Side-chain swaps in a nanobody against a PAS domain protein

The target, a PAS domain-containing protein from Nocardiaceae (possibly one domain of it): MRSDRATTLHDGSGALAFYNSACSNLLGYDSGELALLGSSAVLHPADTEALADATARAYAALDGSADARLRLVHKDGGAVEVDLELSRVQVGDRRYLLVESTPVAPAA

The starting nanobody: EVQLVESGGGQVETGGSLRLSCQASGSVSDIDFVAWFRQRPGKEREFVATIYVATGSIQYGSSVKGRFTISRDNAKSTVYLQMNSLKPEDTAVYYCYANLTIGDSWGQGTQVTVSS

The site spans a target helix and nearby loops. The nanobody's Phe33, Phe37, Phe47, Tyr97 and Trp106 cover the helix from Ala52 to Ala60, and its Lys65 forms a salt bridge with target Glu49. Its first two binding loops, CDR1 and CDR2, meet target Gly12 and Ser13, while CDR3 runs alongside target Arg95.

Numbering is sequential along each chain, and every swap is in the nanobody. All structures and binding effects here are computed, and only experiments could confirm them.

1. Q: Is the interaction with the target likely to be reinforced by Ile102 to Asn? A: Yes, it is predicted to be reinforced. In CDR3, isoleucine rests against target Asp93, whereas asparagine only grazes target Gln90, Asp93 and Arg95. A polar group probably suits these surroundings better than a hydrocarbon. This mutant becomes the best design so far.

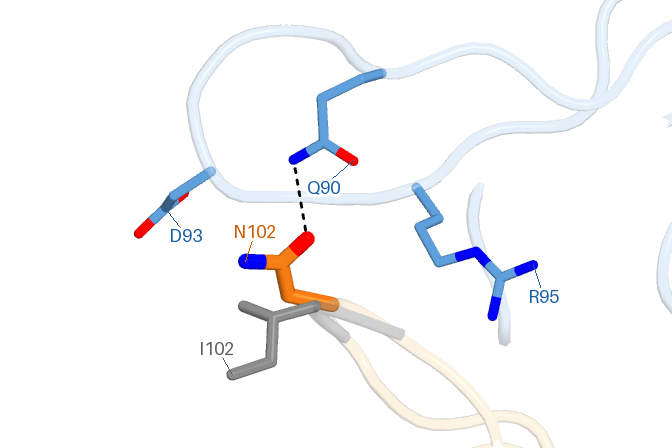
Ile102 to Asn, with the old side chain gray, the new one orange, and target Gln90, Asp93 and Arg95 blue. Here and below, any dashes link polar atoms that lie close in one sampled model; the text goes by what most predictions agree on, which may be fewer bonds.

2. Q: What's the predicted effect of Asp32 to Asn on binding? A: Negative, and strongly so. This CDR1 aspartate sits against target Gly12, and the mutant cannot be placed reliably on the target. The side chains are similar in size, suggesting that the charge matters.

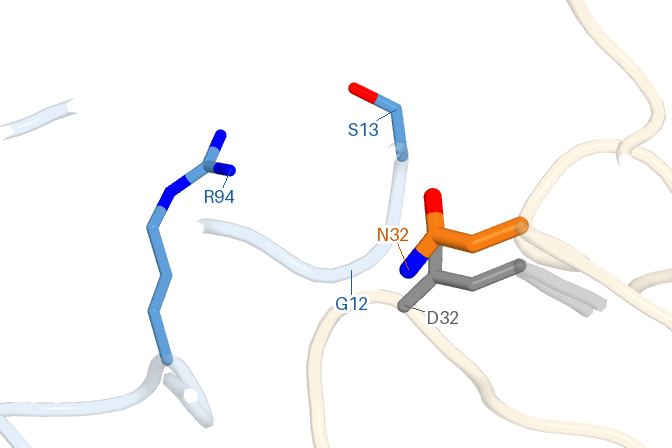
Asp32 to Asn, near target Gly12, Ser13 and Arg94.

3. Q: True or false: combining Asn99 to Ser, Asn102 to Thr and Gly103 to Asp would outperform the best design so far. A: True, it is predicted to bind better. Position 99 loses contact with target Tyr59 but still hydrogen-bonds to target Arg95, as does the backbone at 103. Position 102 keeps its glancing contacts, and nanobody Thr101 now leans on target Arg94. Added negative charge may suit these arginines, but no swap can be credited alone. All three are carried forward.

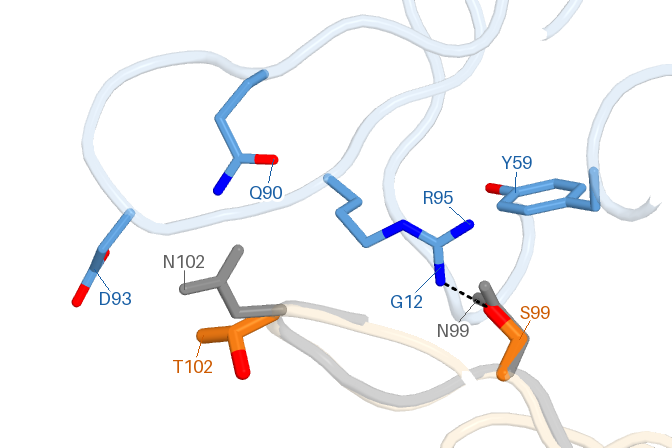
Asn99 to Ser and Asn102 to Thr, with target Tyr59, Gln90, Asp93 and Arg95.

4. Q: Is the interaction likely to be reinforced by Phe33 to His? A: No, it is predicted to be badly undermined. The CDR1 phenylalanine lies against target Tyr59, and with histidine no dependable binding arrangement emerges. A smaller, more polar ring may be a poorer partner for that tyrosine.

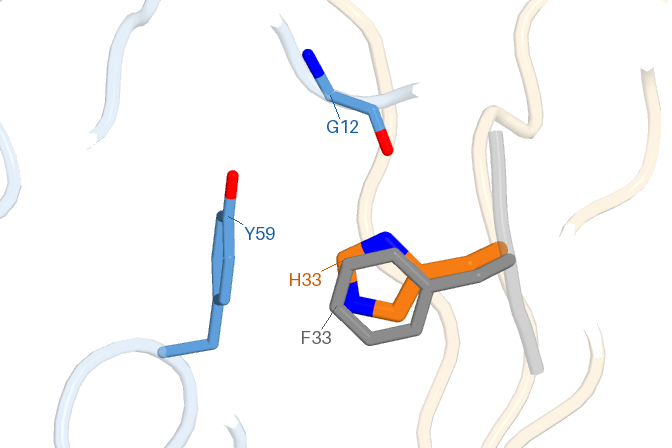
Phe33 to His, beside target Gly12 and Tyr59.

5. Q: What's the expected effect of Asp103 to Trp on binding? A: Sharply negative. Asp103 bonds to target Arg95 through its backbone, but the mutant's contacts are uncertain. Both glycine and aspartate support that bond, so tryptophan's bulk may disturb the loop's shape.

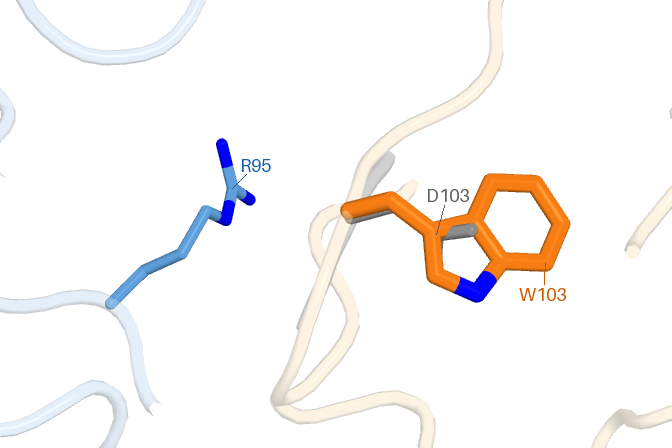
Asp103 to Trp, beside target Arg95.

6. Q: True or false: the Ser99 to Tyr mutant would outperform the best design so far. A: False, it is predicted to bind far worse. Serine hydrogen-bonds to target Arg95, while tyrosine leaves the nanobody without a convincing placement. A spot that accepts serine or asparagine may lack room for a ring.

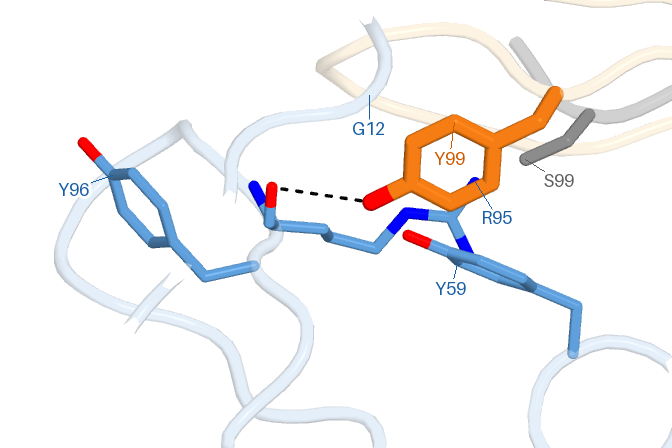
Ser99 to Tyr, among target Gly12, Tyr59, Arg95 and Tyr96.

7. Q: Is the interaction likely to be reinforced by Thr101 to Ile? A: No, modelled binding is much weaker. Either CDR3 residue touches target Arg94 and forms a backbone-to-backbone hydrogen bond with target Arg95. The swap trades a hydroxyl for hydrocarbon, but the contacts don't explain the loss.

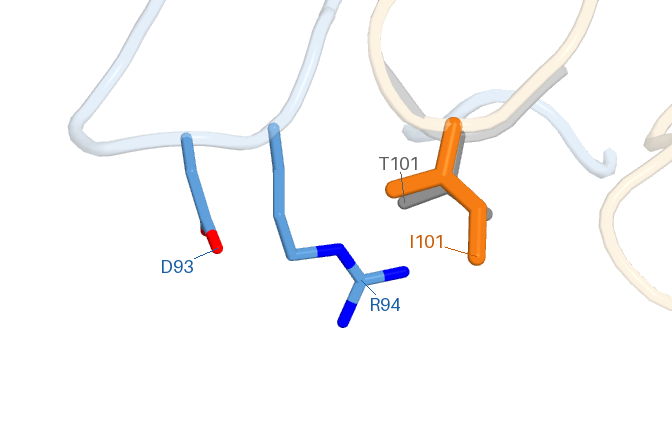
Thr101 to Ile, near target Asp93 and Arg94.

8. Q: What's the predicted effect of Tyr52 to Gln on binding? A: Strongly negative. This CDR2 tyrosine rests on target Ser13, and where the mutant would sit is unclear. Flexible glutamine can form hydrogen bonds, but may not replace tyrosine's broad surface against the target loop.

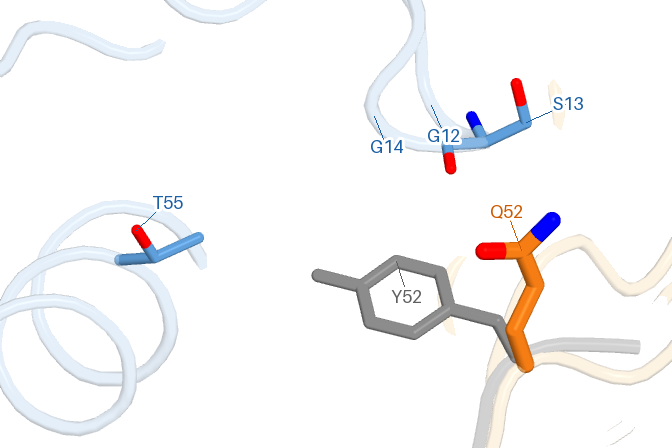
Tyr52 to Gln, overlaid on the earlier design's pose, with target Gly12, Ser13 and Gly14.

9. Q: True or false: combining Ser99 to Asp, Thr102 to Ser and Asp103 to Ser would beat the best design so far. A: False, predicted binding falls far short. Positions 99 and 103 bond to target Arg95 beforehand, with 102 brushing it, and no trustworthy complex emerges afterward. Net charge is unchanged, so charge alone seems insufficient for this loop.

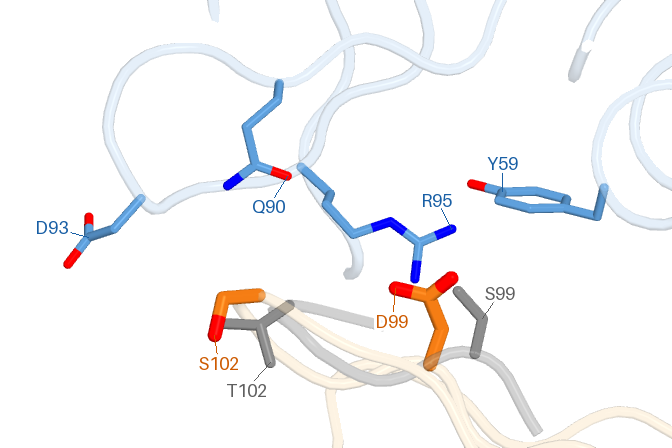
Ser99 to Asp and Thr102 to Ser, with target Tyr59, Gln90, Asp93 and Arg95.

10. Q: Is the interaction likely to be reinforced by Leu100 to Asp? A: No, it is expected to be severely undermined. Leucine only skims target Arg95, yet the mutant has no clear binding position. Leucine may help organize CDR3 in a way that a charged residue cannot.

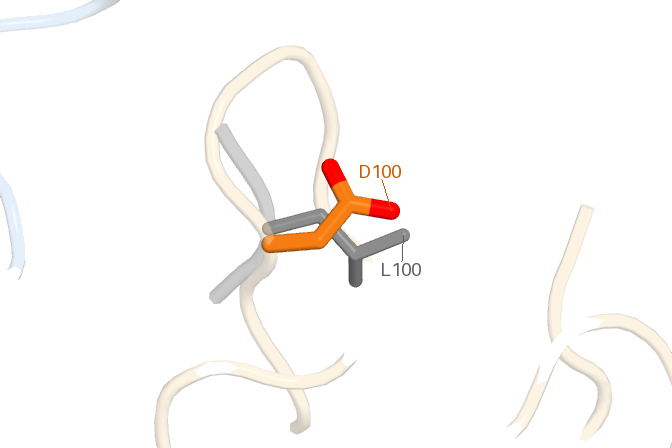
Leu100 to Asp, with no target residue close enough to draw.

11. Q: What's the computed effect on binding of Tyr52 to Pro, Thr102 to Tyr and Asp103 to Gly? A: Heavily negative. The original residues meet target Ser13 and the region around Arg95, and the new contacts cannot be established. Glycine at 103 is tolerated in earlier designs, so suspicion leans toward the other swaps.

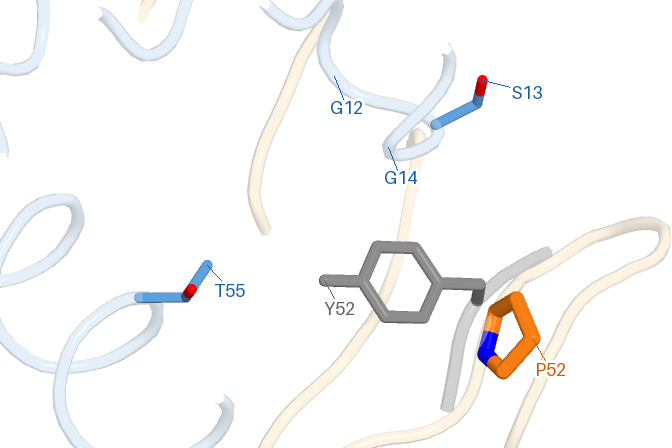
Tyr52 to Pro, overlaid on the earlier design's pose, near target Gly12, Ser13 and Gly14.

12. Q: True or false: combining Tyr52 to Phe, Ser99 to Gly and Asp104 to Asn would outperform the best design so far. A: False, it is predicted to underperform badly, with no reliable fit. The ring that meets target Ser13 loses its hydroxyl, and target Arg95 loses both the serine it hydrogen-bonds with and the charge behind its salt bridge. Any of these could contribute.

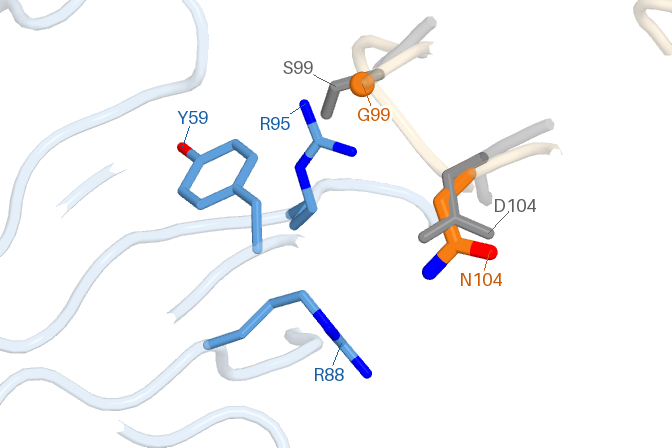
Asp104 to Asn and Ser99 to Gly, with target Tyr59, Arg88 and Arg95.

13. Q: Is the interaction likely to be reinforced by Tyr52 to Thr, Leu100 to Pro and Asp103 to Ala? A: No, the prediction is far weaker binding. Earlier contacts with target Ser13 and Arg95 give way to an uncertain interface. Losing the ring, constraining CDR3 with proline or removing a charge might each hurt.

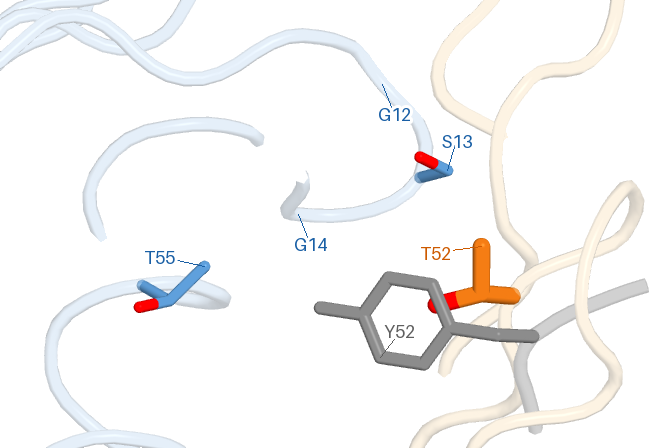
Tyr52 to Thr, near target Gly12, Ser13, Gly14 and Thr55.

14. Q: What's the expected effect on binding of Val34 to Glu, Gln59 to Thr and Ser99 to Pro? A: Very negative, with the nanobody's placement unresolved. Beforehand, its Gln59 touches target Ala52, its Ser99 bonds to target Arg95, and its Val34 makes no consistent target contact. Proline removes the serine hydroxyl, and glutamate could unsettle the nanobody's own fold.

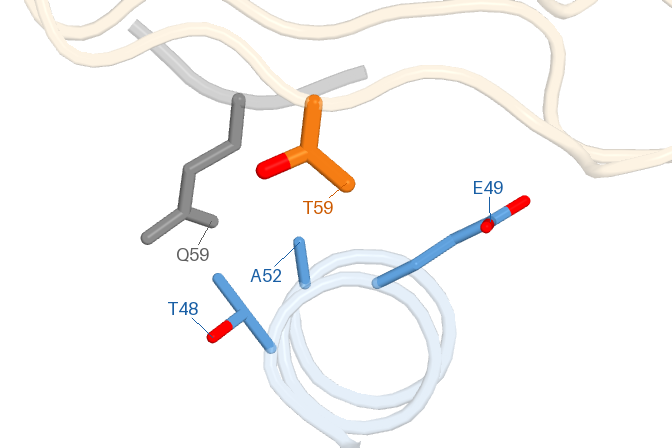
Gln59 to Thr, beside target Thr48, Glu49 and Ala52.

15. Q: True or false: combining Phe33 to Leu, Tyr97 to Gly and Leu100 to His would beat the best design so far. A: False, computed binding is far poorer, and no credible complex appears. Both original rings meet target Tyr59, and nanobody Tyr97 also bonds to that residue's backbone and touches target Ala60. Removing them probably hurts, though the swap near target Arg95 may share the blame.

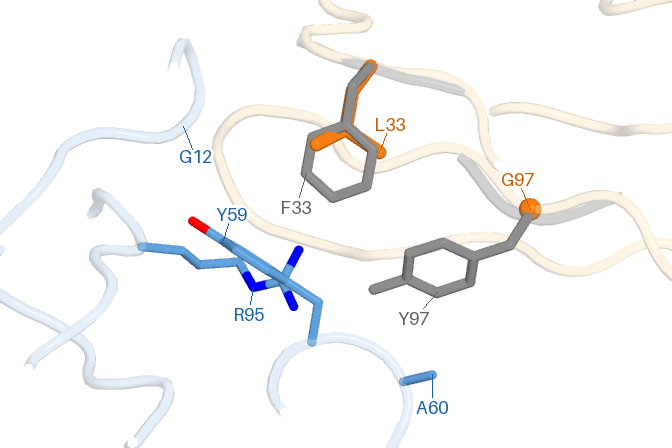
Tyr97 to Gly and Phe33 to Leu, overlaid on the earlier design's pose, with target Tyr59 and Ala60.

16. Q: Is the interaction likely to be reinforced by Tyr52 to Lys? A: No, it is predicted to be greatly weakened. Tyrosine's contact with target Ser13 has no dependable counterpart, since the mutant's orientation is uncertain. As with glutamine, a flexible polar chain seems a poor substitute.

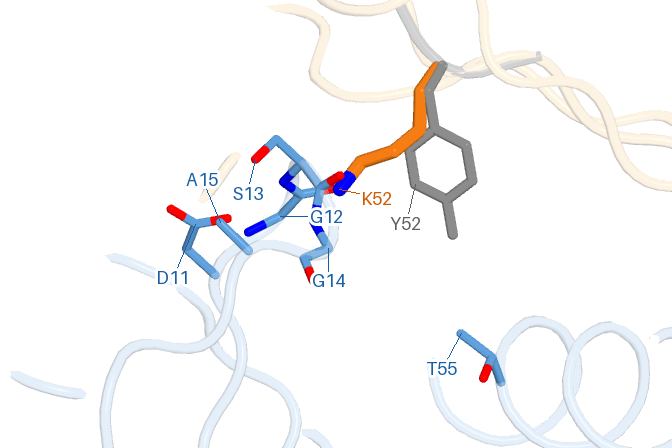
Tyr52 to Lys, overlaid on the earlier design's pose, near target Asp11 through Ala15.

17. Q: What's the predicted effect on binding of Asp32 to Leu, Ser99 to Gly and Asp104 to Thr? A: Deeply negative, with no well-defined interface. The swaps remove an acid beside target Gly12, plus the side chains that bond to target Arg95. Lost polar interactions are a plausible cause, but their shares cannot be separated.

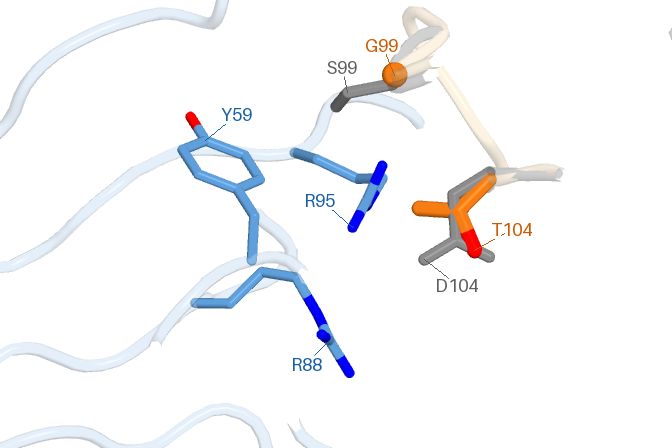
Asp104 to Thr and Ser99 to Gly, overlaid on the earlier design's pose, with target Tyr59, Arg88 and Arg95.

18. Q: True or false: combining Phe33 to Pro, Ser99 to Tyr and Asp104 to Gly would outperform the best design so far. A: False, it is expected to bind much worse, and its position is unsettled. The replaced side chains engage target Tyr59 and Arg95. Tyrosine at 99 is already damaging alone, so this says little about the other swaps.

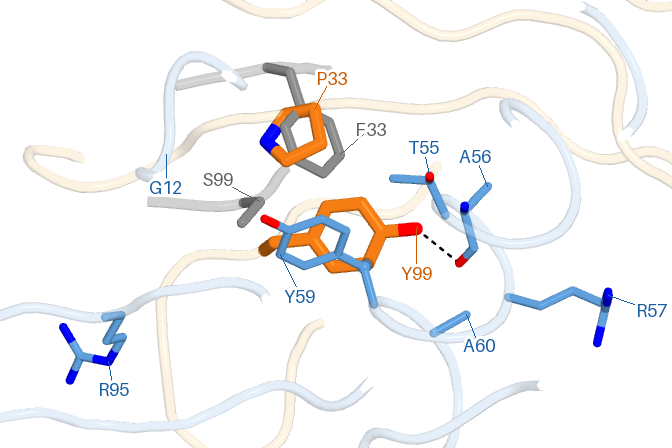
Ser99 to Tyr and Phe33 to Pro, with target Gly12, Ala56, Tyr59 and Arg95.

19. Q: Is the interaction likely to be reinforced by Phe33 to Tyr, Tyr97 to Arg and Asp103 to Tyr? A: No, predicted binding drops steeply. The old residues contact target Tyr59, Ala60 and Arg95, and the new ones cannot be located with confidence. Greater polarity against the helix, a more positive CDR3 or bulk at 103 could be responsible.

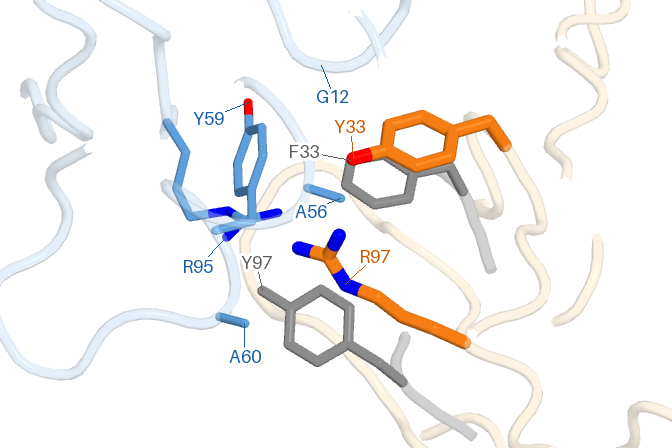
Tyr97 to Arg and Phe33 to Tyr, with target Ala56, Tyr59, Ala60 and Arg95.

The best design overall is mutant 3: EVQLVESGGGQVETGGSLRLSCQASGSVSDIDFVAWFRQRPGKEREFVATIYVATGSIQYGSSVKGRFTISRDNAKSTVYLQMNSLKPEDTAVYYCYASLTTDDSWGQGTQVTVSS

It differs from the start by Asn99 to Ser, Ile102 to Thr and Gly103 to Asp. It is predicted to bind far better than the starting nanobody, with moderate confidence in the modelled interface.

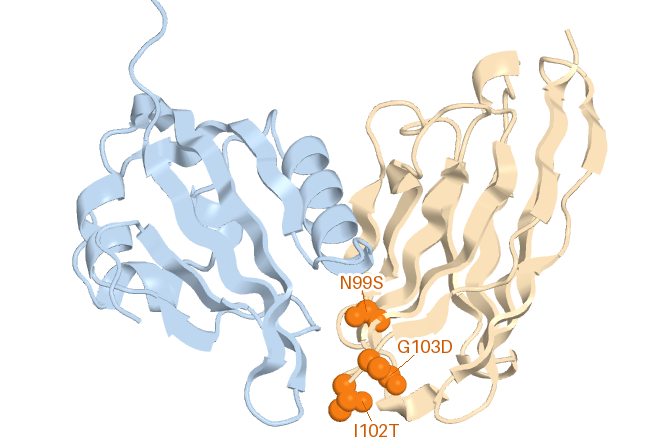
The final complex, with the target pale blue, the nanobody pale orange and the side chains that differ from the start as orange spheres.

So what does this target want from a binder? Along the target helix, the predictions favor aromatic cover, with nanobody Phe33 and Tyr97 against target Tyr59. The framework's Phe37, Phe47 and Trp106 cover target alanines, and its Lys65 pairs with target Glu49, though no swap tests these. At the target's Gly12 and Ser13, the preferred partners are aspartate at 32 and tyrosine at 52.

Around target Arg95, the predictions favor compact polar and acidic CDR3 residues: Ser99 for a hydrogen bond, Asp104 for a salt bridge, and Thr101 and Asp103 for backbone bonds. Position 102 appears to prefer a modest polar side chain, while Leu100 is best kept despite its faint contact.

In the nanobody, the predictions argue against large rings at 99 or 103, flexible polar chains at 52, and aspartate at 100. Even mild-looking swaps, such as Asp32 to Asn, Phe33 to His and Thr101 to Ile, carry a large predicted cost.